# Replacements in an antibody Fv designed against a bacterial cytoplasmic protein

The target was a bacterial cytoplasmic protein: MVQLKPGDPVIYRKPKSSPVPGPRAKQVYPLEKGEAYHYVVDKFWKVIDVNDDGTVEVMTRTGKKHCLEVDDPNMHKAHLLELFMFKKRFPDLD

The starting heavy (HC) and light (LC) chains, each numbered sequentially, were: VH: QVQLQESGPGLVKPSQTLSLTCSFSGFGLLLLLLSFGWIRQPSGKGLEWLAHIYYDDDKYYNPSLKSRLTISKDTSKNQVSLKITSVTAADTAVYFCARLEYYDRYFDSWGQGTLVTVSS VL: DIQMTQSTSSLSASVGDRVTITCRASQSIGDRLNWYQQKPGKAVKLLIYWAFMLQSGVPSRFSGSGSGTDYTLTISSLQQEDFATYFCQQSYSRSFTFGQGTKLEIK

Folding the sequences together gives this model.
Amino acid sequence: MVQLKPGDPVIYRKPKSSPVPGPRAKQVYPLEKGEAYHYVVDKFWKVIDVNDDGTVEVMTRTGKKHCLEVDDPNMHKAHLLELFMFKKRFPDLD
Amino acid sequence: QVQLQESGPGLVKPSQTLSLTCSFSGFGLLLLLLSFGWIRQPSGKGLEWLAHIYYDDDKYYNPSLKSRLTISKDTSKNQVSLKITSVTAADTAVYFCARLEYYDRYFDSWGQGTLVTVSS
Amino acid sequence: DIQMTQSTSSLSASVGDRVTITCRASQSIGDRLNWYQQKPGKAVKLLIYWAFMLQSGVPSRFSGSGSGTDYTLTISSLQQEDFATYFCQQSYSRSFTFGQGTKLEIK
């Protein structure tokens, strides 16, 4: 089981629906009625705190904070390759 | 694109250890990044997830069976293995191995399955 | 454990029918629901992941919908090759669970 710690880069695979998916949309599928699309956008965040209740606090590049369960299925710790490929997408915590 | 083939003993006596092997093949460096799971199906019944192993050797087990299960991967042999200790008649099933997609957690390639019967 | 319930164990339909198969989770699973097709003598086939994403190579007559705890697989125009058993599976928890299966029989 992967343990998270403050400073760890994480990728959050955020599901979205909208009539016009943005340029970073992946896995785009039309809704059943065709009025909009389901899709996924990768978000690049960093852990700022790990709580004792099984949650972690993360920060976006714009400084917004979210609280996630450590086992959130949409979140994974970035691998070394992902970190190097997407280094500029992650917030600076240094 | 990934090919999977289960291999097992066919017949196992109660209280023995059941050992299953899944041979996998495909092309390219993606073999190093593969994750796998084991799922079983008793005759006429539904699917039951047993265990899975991620490409980085992180492992998860069905909580109701956890003490009896061991999953392992040997990338040099292109094999994933499952051991189930202390088997009973309730372990009689078809056993499947399947490729697990790491990010979205779905089983997108399955073997044909191998029947294991636990009988005296 | 998150329990997955397919309340209908078997249903019959004719070629050309619109068929729906339902799946209910014991808690909200954040759309982390997959659908599989099983035919005798064939490998199990993934149809849909993340509740509504169609797997490559799956005919477009298959679709998924739902949210929270209630999910549906729809076959818009049933074909003879679609008779099979269909399973839902949650992947919200790392302890995956399957529904009991729904056997679809062609009249």
């Amino acid at each position: 089981m992967v343990q998270l710690k403050p400073g760890d880069p994480v990728i959050y695979r955020k599901p979205k629906s909208s009539p016009v998916p943005g340029p970073r949309a992946k896995q785009v599928y039309p809704l059943e009625k065709g009025e909009a699309y389901h899709y996924v956008v990768d978000k690049f965040w960093k852990v700022i705190d790990v709580n004792d209740d099984g949650t972690v606090e993360v920060m976006t590049r714009t400084g917004k904070k979210h609280c996630l369960e450590v086992d959130d299925p949409n979140m994974h710790k970035a691998h070394l390759l992902e970190l190097f490929m997407f280094k500029k997408r992650f917030p600076d915590l240094d | 694109q990934v090919q999977l083939q289960e291999s097992g003993p066919g017949l196992v006596k109660p209280s023995q250890t059941l050992s299953l092997t899944c041979s996998f093949s495909g092309f390219g460096l993606l073999l190093l990044l593969l994750s796998f799971g084991w799922i079983r199906q008793p005759s006429g019944k539904g699917l039951e997830w047993l265990a899975h192993i991620y490409y980085d050797d992180d492992k998860y087990y069905n909580p109701s069976l956890k003490s009896r299960l061991t999953i392992s991967k040997d990338t040099s042999k292109n094999q994933v293995s499952l051991k189930i200790t202390s088997v009973t008649a309730a372990d009689t099933a078809v056993y499947f191995c399947a490729r697990l997609e790491y990010y979205d957690r779905y089983f997108d390639s399955w073997g044909q399955g191998t029947l294991v019967t636990v009988s005296s | 454990d998150i329990q997955m319930t397919q309340s209908t164990s078997s249903l019959s339909a004719s070629v050309g029918d619109r068929v729906t198969i339902t799946c209910r989770a014991s808690q909200s699973i954040g759309d982390r629901l997959n659908w599989y097709q099983q035919k005798p003598g064939k490998a199990v086939k993934l149809l849909i992941y993340w509740a509504f994403m169609l797997q490559s190579g799956v005919p477009s007559r298959f679709s998924g919908s739902g949210s929270g705890t209630d999910y549906t697989l729809t076959i818009s125009s049933l074909q003879q090759e679609d008779f099979a058993t269909y399973f839902c599976q949650q992947s919200y928890s790392r302890s995956f669970t399957f529904g009991q299966g729904t056997k679809l029989e062609i009249k």

All structures and effects on binding described here were computed, not measured.

## Round 1

Arginine went in place of HC Tyr103, a CDR-H3 residue that lay against target Arg13 and His76 and hydrogen-bonded to Glu82. Predicted binding was much stronger, and this became the current lead. Arginine kept the packing and formed a salt bridge with target Asp42, while HC Tyr102 took over the Glu82 bond and HC Leu33 reached target His79. These gains probably outweighed repulsion from Arg13.

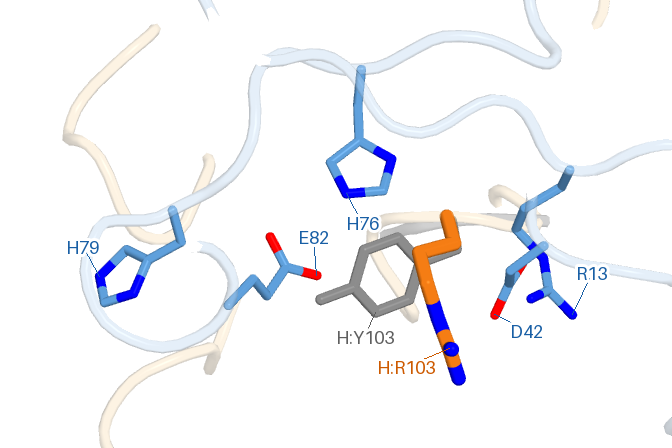
Arginine (orange) in place of HC Tyr103 (gray), with target Arg13, Asp42, His76 and Glu82 (blue). Here and below, any dashes link polar atoms that lie close in one sampled model; a bond that most other predictions lack is treated as absent in the text.

## Round 2

Aspartate was tried in place of framework residue LC Tyr49, which hydrogen-bonded to target Gln27. Computed binding went down. The Gln27 bond survived, but HC Asp58 lost one to the target's Val2 backbone, a change with no obvious link to the replacement.

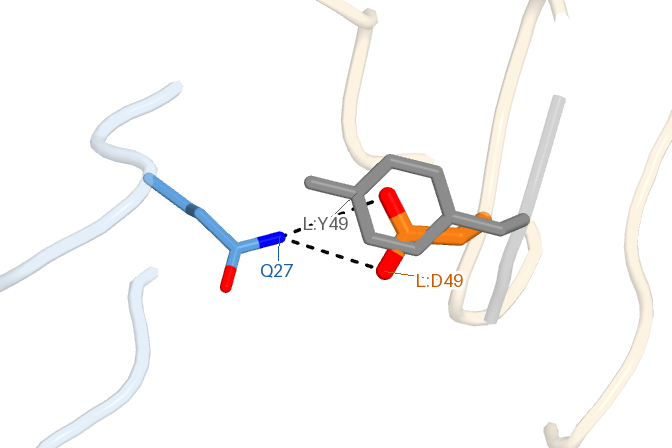
Aspartate in place of LC Tyr49, with target Gln27.

## Round 3

Phenylalanine went in place of HC Tyr60, which rested on target Met1 from CDR-H2. Predicted affinity was about the same, and tyrosine stayed. The ring still met Met1, suggesting that the hydroxyl added little here.

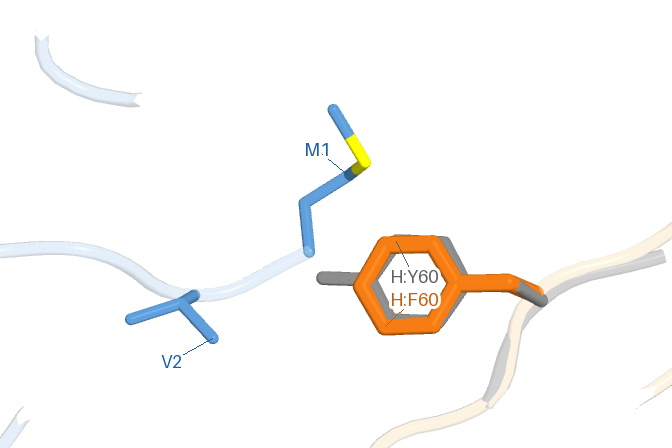
Phenylalanine in place of HC Tyr60, with target Met1 and Val2.

## Round 4

Next came aspartate in place of HC Ser35, a CDR-H1 residue with no consistent target contact. This was computed to be favorable and joined the current lead. Aspartate made no lasting contact either, but HC Leu33 gained a backbone hydrogen bond to target His79, and HC Tyr55 engaged target Leu80, while LC Tyr49 lost its bond to target Gln27. The benefit was probably indirect, through repositioned loops.

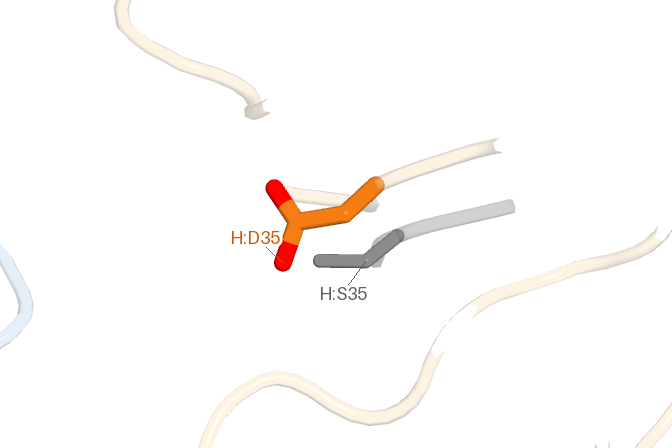
Aspartate in place of HC Ser35, with no target residue near enough to show.

## Round 5

Valine went in place of HC Asp58 in CDR-H2, which hydrogen-bonded to the backbone of target Met1 and Val2. Computed binding was essentially unchanged, and aspartate was retained. Valine made no persistent contact, so those bonds apparently contributed little.

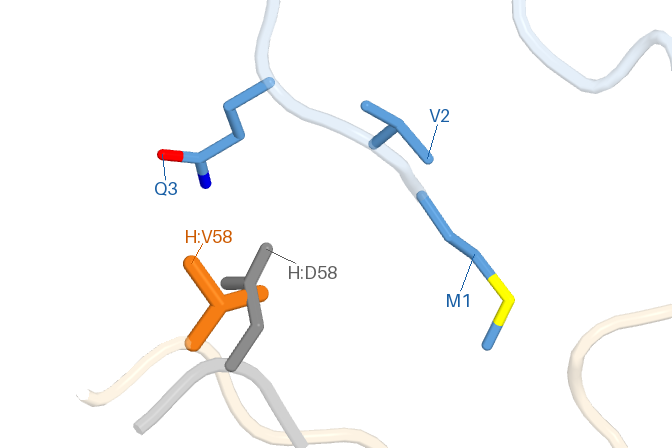
Valine in place of HC Asp58, with target Met1, Val2 and Gln3.

## Round 6

Tryptophan was tried in place of HC Asp104 in CDR-H3, which formed a salt bridge with target Arg13 and a hydrogen bond with Gln27. Predicted affinity was far lower, and the antibody could not be placed reliably. Losing the charge pair was a likely cause, perhaps compounded by bulk.

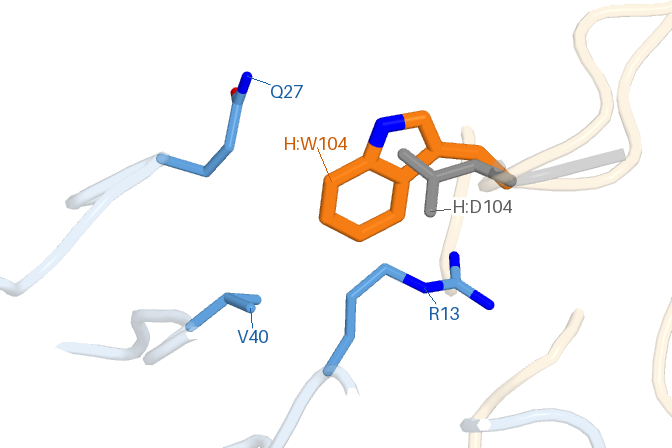
Tryptophan in place of HC Asp104, with target Arg13, Gln27 and Val40.

## Round 7

Arginine went in place of HC Tyr106, a CDR-H3 residue without a stable target contact. The calculation disfavored it. Arginine found no partner either, and HC Asp104 lost its bond to target Gln27, though that alone need not explain the result.

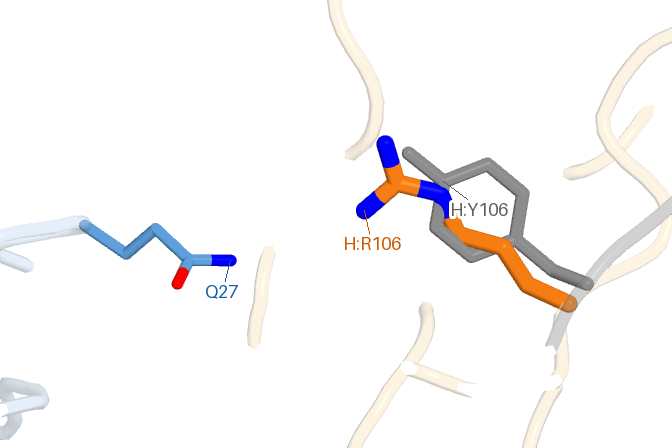
Arginine in place of HC Tyr106, with target Gln27.

## Round 8

This round put glutamate in place of LC Tyr92, which sat against target Pro73 from CDR-L3. Predicted binding was much weaker. Glutamate still touched Pro73, but aromatic rings stack well on proline, and a flexible, charged side chain was probably a poor substitute.

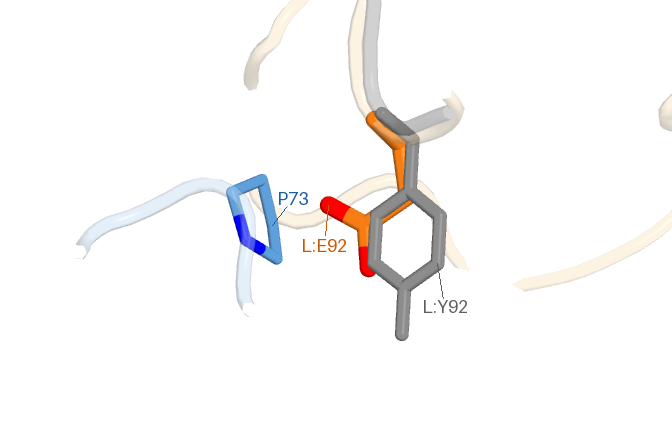
Glutamate in place of LC Tyr92, with target Pro73.

## Round 9

Arginine in place of HC Asp104 was paired with methionine in place of LC Arg32 in CDR-L1. The aspartate had held target Arg13 and Gln27, while Arg32 had packed against and hydrogen-bonded to target Pro73 and Asn74. Computed binding went down sharply, leaving no dependable binding geometry. A positive charge facing Arg13 and the lost hydrogen bonds could both have contributed.

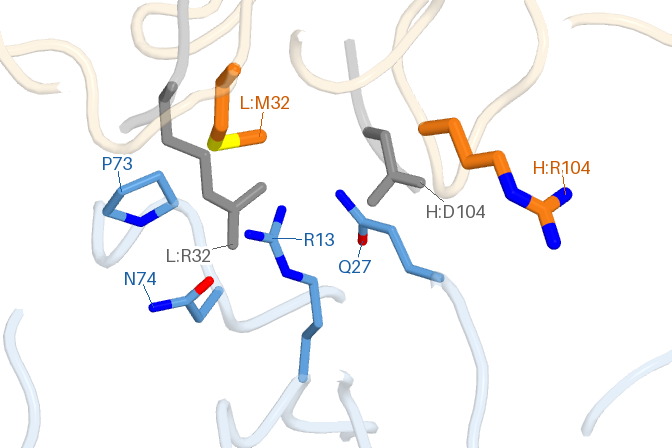
Arginine in place of HC Asp104 and methionine in place of LC Arg32, with target Arg13, Gln27, Pro73 and Asn74.

## Round 10

Threonine went in place of HC Tyr102 in CDR-H3, which contacted target His76 and His79 and hydrogen-bonded to the Lys77 backbone. Predicted affinity was lower. Threonine, probably too short, kept none of these contacts, and HC Arg103 slipped off target Arg13. New LC contacts with target Gln27 and Asp71 apparently did not compensate.

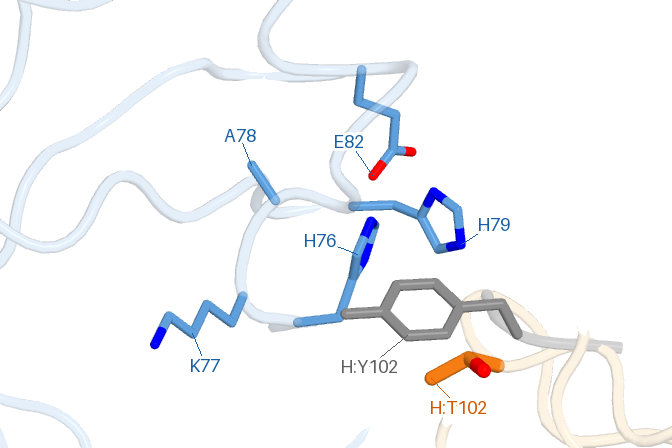
Threonine in place of HC Tyr102, with target His76, Lys77 and His79.

## Round 11

Valine was tried in place of HC Tyr55 in CDR-H2, which covered target His79 and Leu80 and hydrogen-bonded to the latter's backbone. This was computed to be highly unfavorable. Valine reached only His79, and HC Leu33 lost its hold on that histidine, suggesting that the tyrosine supported the whole patch.

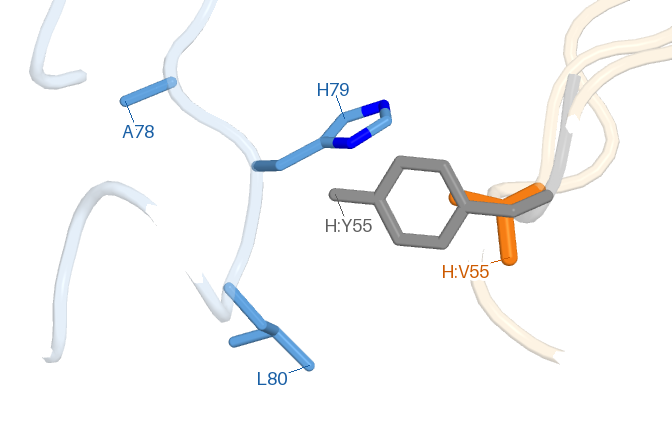
Valine in place of HC Tyr55, with target Ala78, His79 and Leu80.

## Round 12

Valine went in place of LC Ser91, a CDR-L3 residue that only grazed target Pro73. Predicted binding was weaker. Valine was just as peripheral. Elsewhere, LC Met53 left target Tyr29 while contacts with target Leu80 and Gln27 appeared, giving no clear explanation.

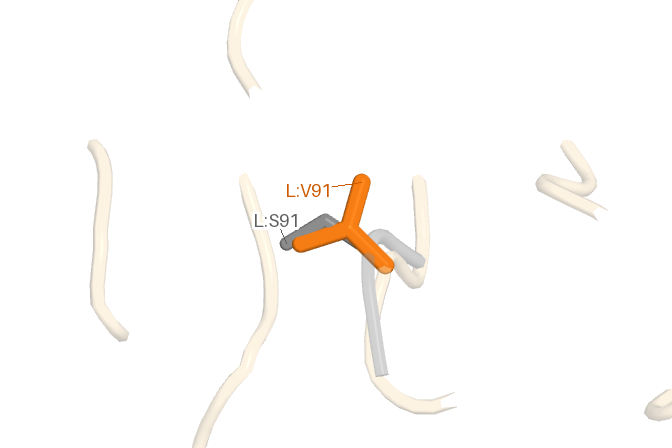
Valine in place of LC Ser91, with no target residue near enough to show.

## Round 13

Histidine in place of HC Tyr102 came with tyrosine in place of HC Arg103. Tyr102 had touched target His76, Lys77 and His79, while Arg103 had lain against target Arg13 and His76 and formed salt bridges with Asp42 and Glu82. The calculation strongly disfavored the pair, and no trustworthy complex emerged. Undoing the first round's replacement probably hurt, but histidine's share could not be separated.

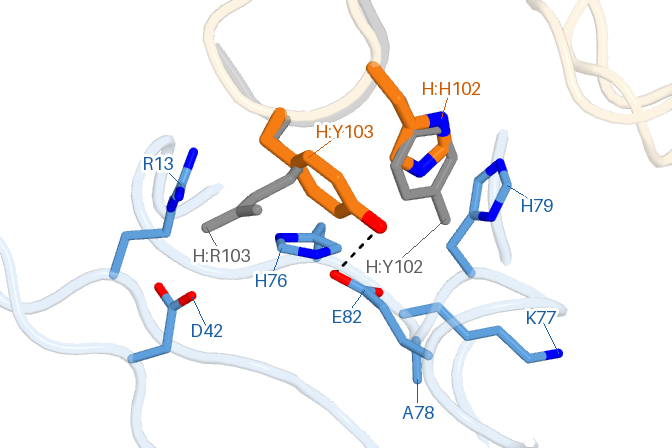
Histidine and tyrosine in place of HC Tyr102 and Arg103, with target Arg13, Asp42, His76, His79 and Glu82.

## Round 14

Phenylalanine in place of HC Tyr60 was combined with arginine in place of HC Tyr106. Tyr60 had touched target Met1 and hydrogen-bonded to the Val2 backbone, whereas Tyr106 had no regular partner. Computed binding went up, and both entered the current lead.

Phe60 merely brushed Val2 and Arg106 stayed unengaged, but HC Asp56 and LC Arg94 gained contacts with target Met1. Neither replacement had helped alone, although phenylalanine was tested before HC Asp35 arrived. Their effects therefore seemed to depend on the surrounding sequence.

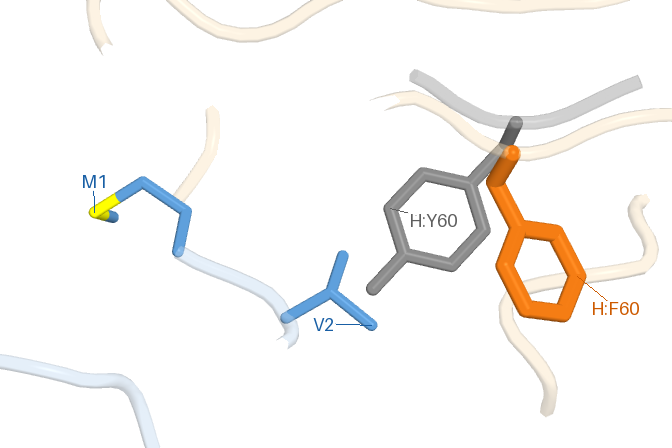
Phenylalanine in place of HC Tyr60, with target Met1 and Val2.

## Round 15

Serine went in place of HC Asp104, and asparagine in place of HC Arg105. Asp104 had paired with target Arg13. Arg105 had formed a salt bridge with target Asp71, bonded to the Asp71 and Asp72 backbone, and leaned on Pro73. Predicted affinity was much lower, and the antibody's position became uncertain. Removing charge pairs from CDR-H3 was the likely reason.

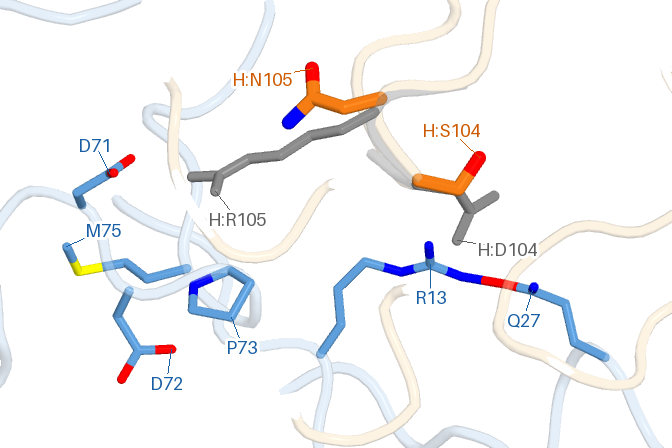
Serine and asparagine in place of HC Asp104 and Arg105, overlaid on the earlier design's pose, with target Arg13, Asp71, Asp72 and Pro73.

## Round 16

Serine in place of HC Asp104, the partner of target Arg13, was then tried alone. Predicted binding was far weaker, again without a reliable arrangement. Since a small polar residue fared poorly, as tryptophan had, the missing negative charge seemed to matter more than size.

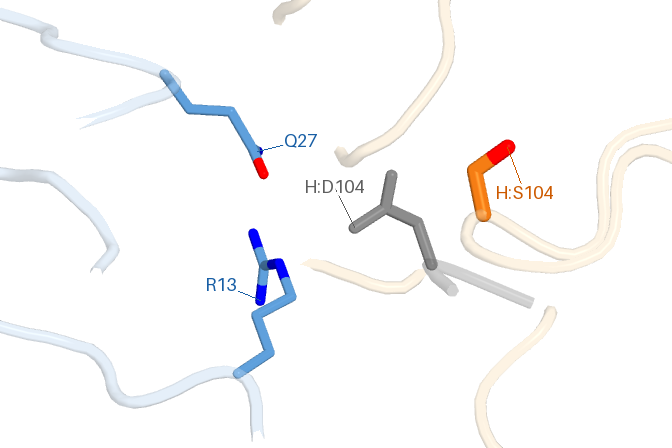
Serine in place of HC Asp104, with target Arg13 and Gln27.

## Round 17

Glutamate went in place of HC Arg103, which in the current lead lay against target Arg13 and His76 without its earlier salt bridges. The replacement was computed to be very unfavorable. Glutamate kept that packing but sat near target Asp42 and Glu82, and HC Tyr54, Tyr55 and Tyr102 each lost some packing. Repulsion from those acids probably outweighed any attraction to Arg13.

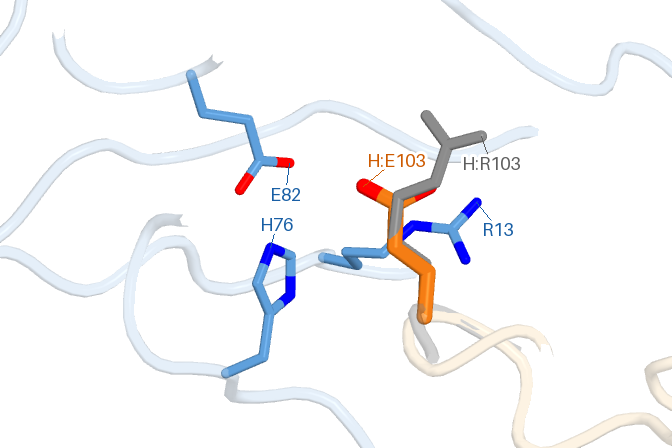
Glutamate in place of HC Arg103, with target Arg13, His76 and Glu82.

## The final design and what the predictions favored

The best design was the lead from round 14, carrying HC Asp35, Phe60, Arg103 and Arg106. Its interface was confidently modelled, and its predicted binding was much stronger than at the start.

Its sequence was: VH: QVQLQESGPGLVKPSQTLSLTCSFSGFGLLLLLLDFGWIRQPSGKGLEWLAHIYYDDDKFYNPSLKSRLTISKDTSKNQVSLKITSVTAADTAVYFCARLEYRDRRFDSWGQGTLVTVSS VL: DIQMTQSTSSLSASVGDRVTITCRASQSIGDRLNWYQQKPGKAVKLLIYWAFMLQSGVPSRFSGSGSGTDYTLTISSLQQEDFATYFCQQSYSRSFTFGQGTKLEIK

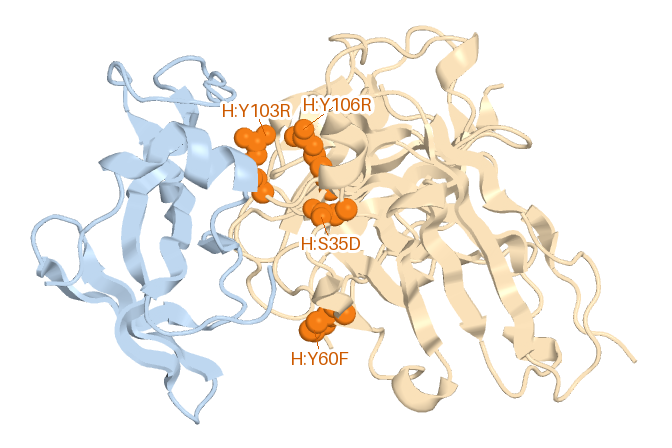
The final complex, with the target pale blue, the binder pale orange and side chains that differ from the start as orange spheres.

The predictions favored a CDR-H3 matched to the target's mixed charges: aspartate at HC 104 for target Arg13, and arginine at HC 103 near target Asp42 and Glu82. HC Arg105 and LC Arg32 held the target stretch from Asp71 to Asn74, though neither was replaced alone.

Large aromatic side chains appeared to carry the packing. Tyrosine was preferred at HC 55 against target His79 and Leu80, at HC 102 against target His76 and His79, and at LC 92 against target Pro73. Aspartate at HC 35 seemed to help indirectly, while HC Phe60 and Arg106 were favored only when introduced together. The hydrogen bonds from HC Asp58 to the target's N-terminus looked dispensable.

The calculations argued against removing the negative charge at HC 104, putting an acid at HC 103, or trading the tyrosines at HC 55, HC 102 and LC 92 for small or charged residues.